The starting design was a 63-residue minibinder against an AAA+ ATPase domain-containing protein from a Nitrososphaerales archaeon.

Target sequence: MPRLQIKDLFGKRVVITGEVGTGKTRLLSKLIDEAALAYDSKVAVLDLAPEVQINPNTTVGASVKTYCKHLNQVNYLRPKVIYAPRVQGRNKEEVLNLASKNASTIEPLLVSLTSTPPDILFIDDLTIYLQAGKIDLLTTLISKVRTFIATAYKGKVLLDDKGSGLSELEDNMLKYLLNDSKLNILEVPL

Starting binder: SKFDYFKLKEEYEDVYKEMQDLLKKGLITDKEAKEEYKKFFKKFGLNVDVKLYPDGDVEIIPL

Every structure and every effect on binding described here was computed rather than measured.

The binder's second strand paired with the target's Asn57 to Gly61 stretch through backbone hydrogen bonds. Its first helix lay across target Ile54, Asn55 and Asn57, while Phe41, in its second helix, rested against target Ile54 and Val60. Each variant was made from the best design so far, called the template.

## K51M

The K51M variant was predicted to bind about as well as the template. Lys51, in the binder's first strand, only grazed target Thr66, and methionine found no lasting contact, so little seemed to be at stake. The template was unchanged.

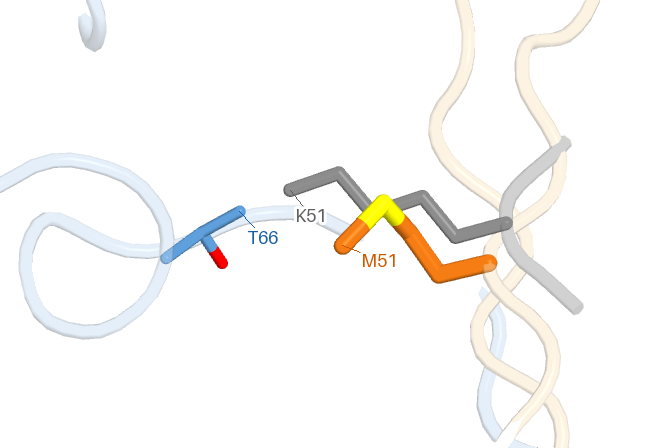
K51M near target Thr66, with the old side chain in gray, the new one in orange and target residues in blue. Throughout, dashed lines are the polar contacts of just the one model drawn; a bond that most other predictions lack is treated as absent in the text.

## E13D

E13D produced roughly equivalent modelled binding and was not kept. The shorter acid in the first helix still hydrogen-bonded to target Asn55. Binder Tyr5 lost contact with target Ile54, at no apparent cost.

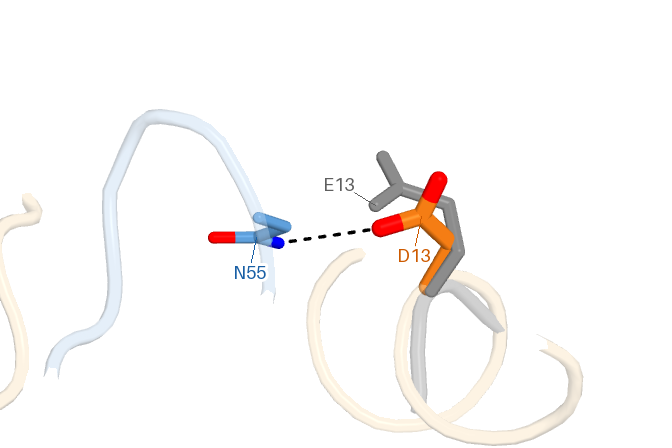
E13D beside target Asn55, with the old binder laid onto the new pose.

## Y16F

The Y16F variant's predicted affinity was maintained. Removing the hydroxyl from this first-helix residue ended a hydrogen bond to target Asn57, but the ring still lay against that residue, suggesting that packing mattered more. Tyrosine stayed in the template.

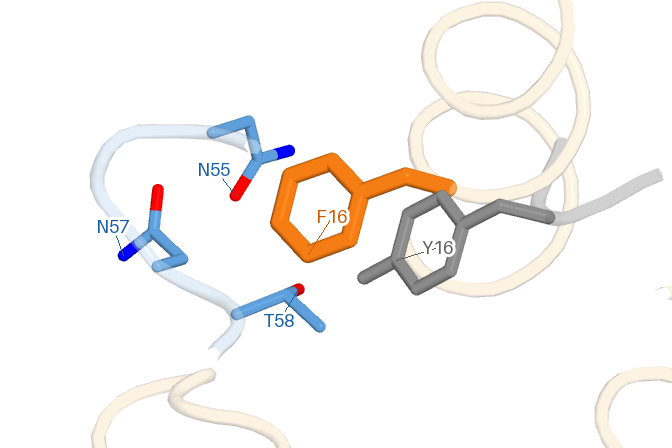
Y16F with target Asn55, Asn57 and Thr58.

## Y12M+Y16K

According to the prediction, Y12M+Y16K made the binder far worse at holding the target, and the pair was dropped. Binder Tyr12 had covered target Ile54, Asn55 and Thr58 and hydrogen-bonded to Thr58, while Tyr16 had engaged Asn57. The variant could not be placed reliably, so its contacts were unknown. Trading both rings for flexible chains probably removed a broad packing surface, although neither substitution was tested alone.

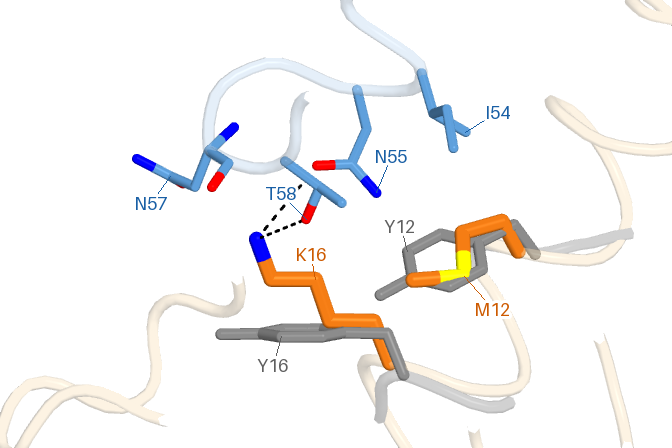
Y12M+Y16K with target Ile54, Asn55, Asn57 and Thr58.

## Y12W+E13S

With Y12W+E13S, computed affinity about matched that of the template, which was retained. Tryptophan reproduced tyrosine's packing and its hydrogen bond to target Thr58, whereas serine gave up the bond to target Asn55. Another large aromatic thus appeared acceptable at position 12, though opposing effects could have cancelled.

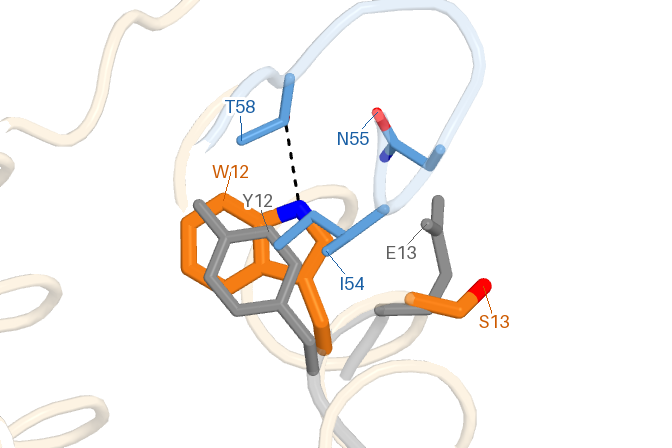
Y12W+E13S with target Ile54, Asn55 and Thr58.

## Y5T+K51H

For Y5T+K51H, the predicted verdict was a large loss. Tyr5, early in the first helix, had spanned target Val52, Ile54, Val87 and Gln88. The small threonine held none of them, and binder Phe6 also lost Gln88. Binder His51 made no stable contact, like the harmless methionine before it, so the missing tyrosine was the likelier cause. Neither substitution was kept.

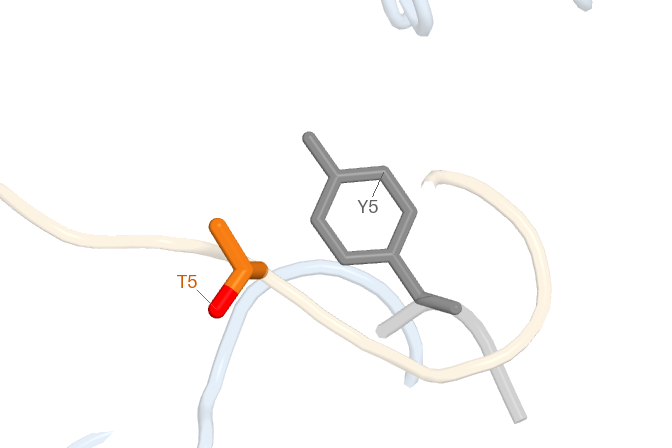
Y5T, with the old binder laid onto the new pose and no target residue near enough to draw.

## P62L

The P62L variant was expected to bind more tightly than the template. Leucine, in the second strand, preserved packing against target Val60 and Gly61, reached Val20, and formed a backbone hydrogen bond with Gly61. Proline lacks an amide hydrogen, so replacing it plausibly extended the strand pairing as well as adding hydrophobic contact. Although binder Tyr5 slipped off target Ile54, this variant became the template.

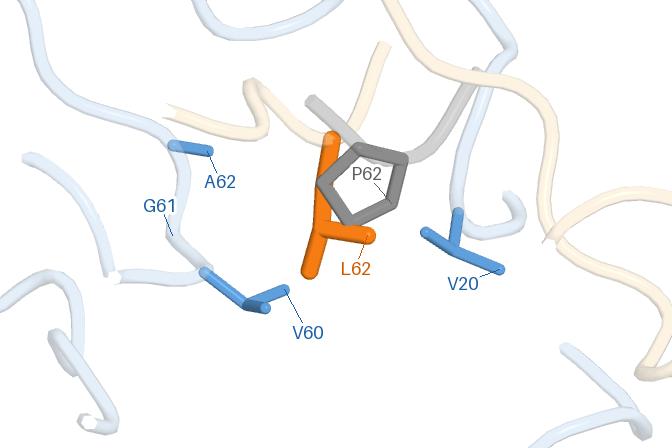
P62L with target Val20, Val60, Gly61 and Ala62.

## F3L+L62F

F3L+L62F produced tighter modelled binding, and both substitutions were carried forward. In the binder's N-terminal loop, Phe3 had touched target Val87 and Leu158; leucine instead settled against Val157 and Leu158, with a backbone hydrogen bond to Val157. Binder Phe62 kept its predecessor's contacts and added target Ala62 and a hydrogen bond from its backbone to Tyr67. Binder Tyr5 also regained target Ile54. Either substitution, or both, could have supplied the gain.

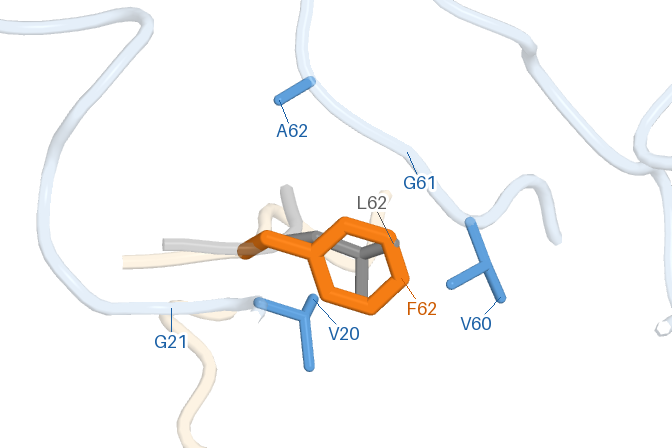
L62F with target Val20, Gly21, Val60, Gly61 and Ala62.

## F41K

The F41K variant's predicted affinity decreased sharply, and it was discarded. Binder Phe41 had met the nonpolar side chains of target Ile54 and Val60. With lysine, no dependable binding arrangement emerged. A charge probably suited this greasy patch poorly, and may also have disturbed the binder's own packing.

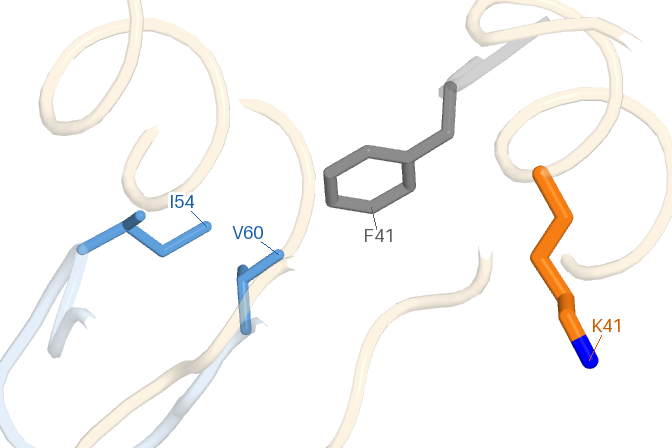
F41K laid onto the template's pose, with target Ile54 and Val60.

## S1L+N47H

According to the prediction, S1L+N47H left the binder about as good at holding the target. Before and after, these loop positions merely brushed target Val157 and Gly21, respectively. Binder Lys2 lost its packing against target Asp160 without evident penalty. The template stood.

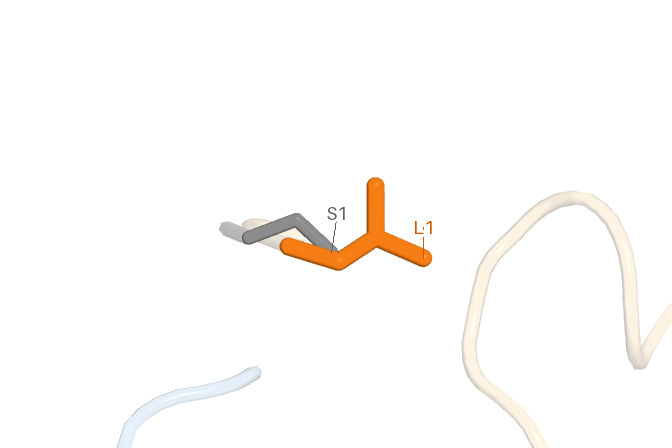
S1L, with no target residue within drawing distance.

## K2Y+D14G

With K2Y+D14G, computed affinity increased, giving a new template. Lys2, in the binder's N-terminal loop, had leaned on target Asp160, and tyrosine extended that contact to Leu159. Position 14, in the first helix, had no persistent target contact with either residue. The ring's added packing was the more visible explanation, but its contribution was not isolated.

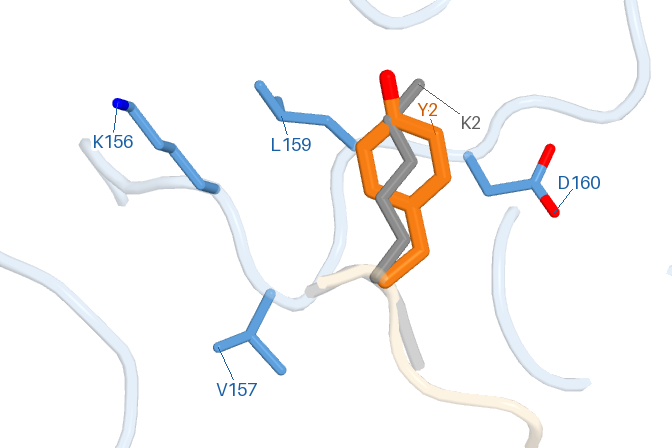
K2Y with target Lys156, Val157, Leu159 and Asp160.

## L3M

For L3M, the modelled result was a large loss, so leucine stayed. Methionine moved to target Val87, abandoning the packing with Val157 and Leu158 and the backbone bond to Val157. New contacts from binder Lys9 and Phe41 to target Ile54 did not compensate. Leucine's branched shape apparently helped seat the loop in a way that hydrophobicity alone could not.

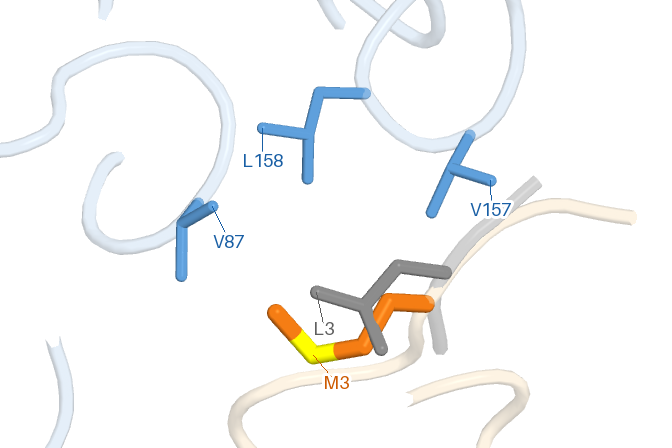
L3M with target Val87, Val157 and Leu158.

## K9H

The K9H variant was predicted to bind less tightly than the template and was set aside. Lys9, in the first helix, had only skimmed target Gln53 and Ile54, whereas histidine packed against Ile54 and hydrogen-bonded to its backbone. These added contacts did not explain the decline.

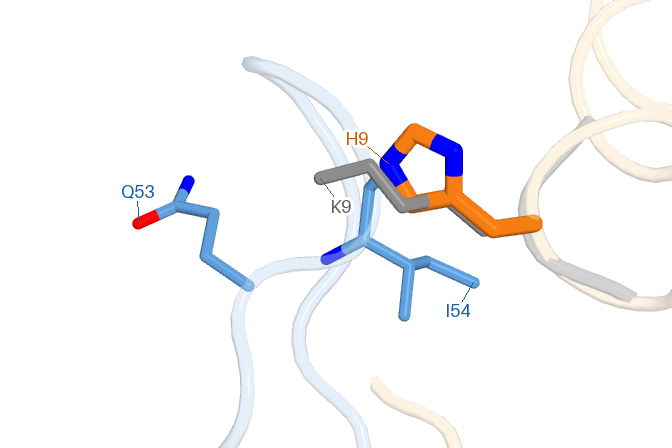
K9H with target Gln53 and Ile54.

## F6L+E59K

F6L+E59K produced looser computed binding and was not adopted. In the second strand, Lys59 replaced a like-charge pairing with a salt bridge to target Glu51 and also touched Thr59. In the first helix, however, Leu6 lost the ring's contacts with target Gly89 and Arg90. Binder Lys9 gained target Ile54, while binder Phe62 lost its backbone bond to target Gly61. The losses may have outweighed a useful charge reversal, but E59K was never tested alone.

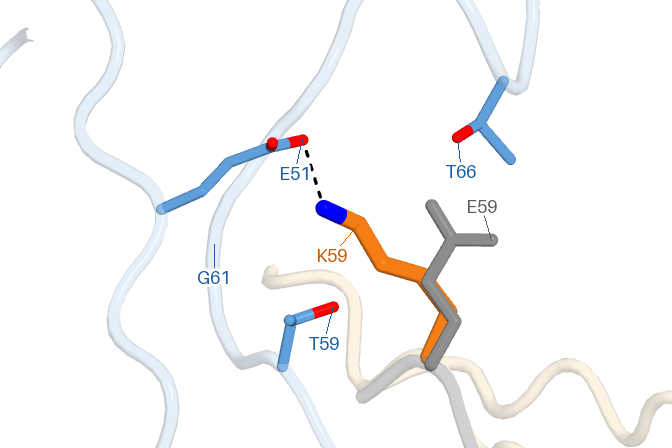
E59K with target Glu51, Thr59, Gly61 and Thr66.

## Y2F+Y16S

The Y2F+Y16S variant's predicted affinity decreased, leaving the template in place. Binder Phe2 still lay against target Leu159 and Asp160, but Ser16 left target Asn57 and hydrogen-bonded to Asn55. Binder Glu13 and Asp57 lost their bonds to target Asn55 and Asn57, respectively, and binder Phe62 lost target Ala62. This pointed toward the missing ring at position 16, without proving it responsible.

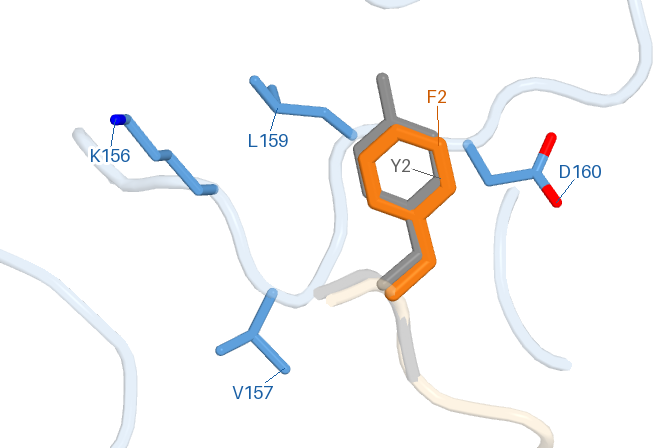
Y2F with target Lys156, Val157, Leu159 and Asp160.

## The resulting design

The best design carried K2Y+F3L+D14G+P62F and was predicted to bind far better than the start, with a confidently modelled interface.

Final binder: SYLDYFKLKEEYEGVYKEMQDLLKKGLITDKEAKEEYKKFFKKFGLNVDVKLYPDGDVEIIFL

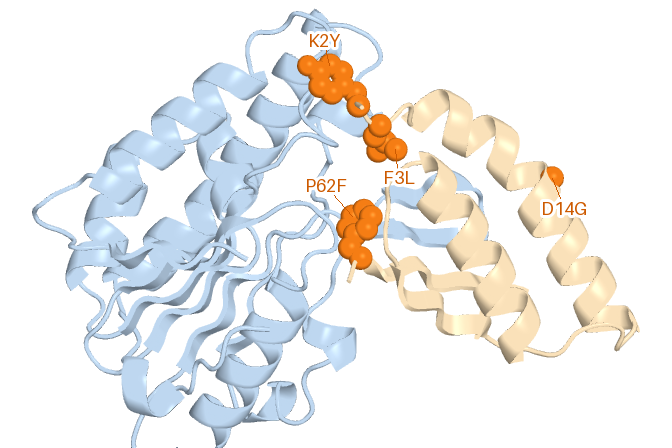
The final complex, with the target in pale blue, the binder in pale orange and side chains that differ from the start as orange spheres.

The predictions favored a binder whose second strand paired with the target's Asn57 to Gly61 stretch through positions 58, 60 and 62. Position 62 did best with a free backbone amide and a large hydrophobic side chain reaching target Val20. At the other end, they favored leucine at position 3 against target Val157 and Leu158, and probably an aromatic at position 2 beside target Leu159.

Between these ends, aromatic rings at binder positions 5, 6, 12, 16 and 41 appeared to carry the packing, with tryptophan tolerated at 12 and phenylalanine at 16. Positions 1, 13, 47 and 51 seemed more forgiving. The predictions disfavored variants that replaced those rings with smaller, flexible or charged side chains, as well as proline at 62, methionine at 3 and histidine at 9.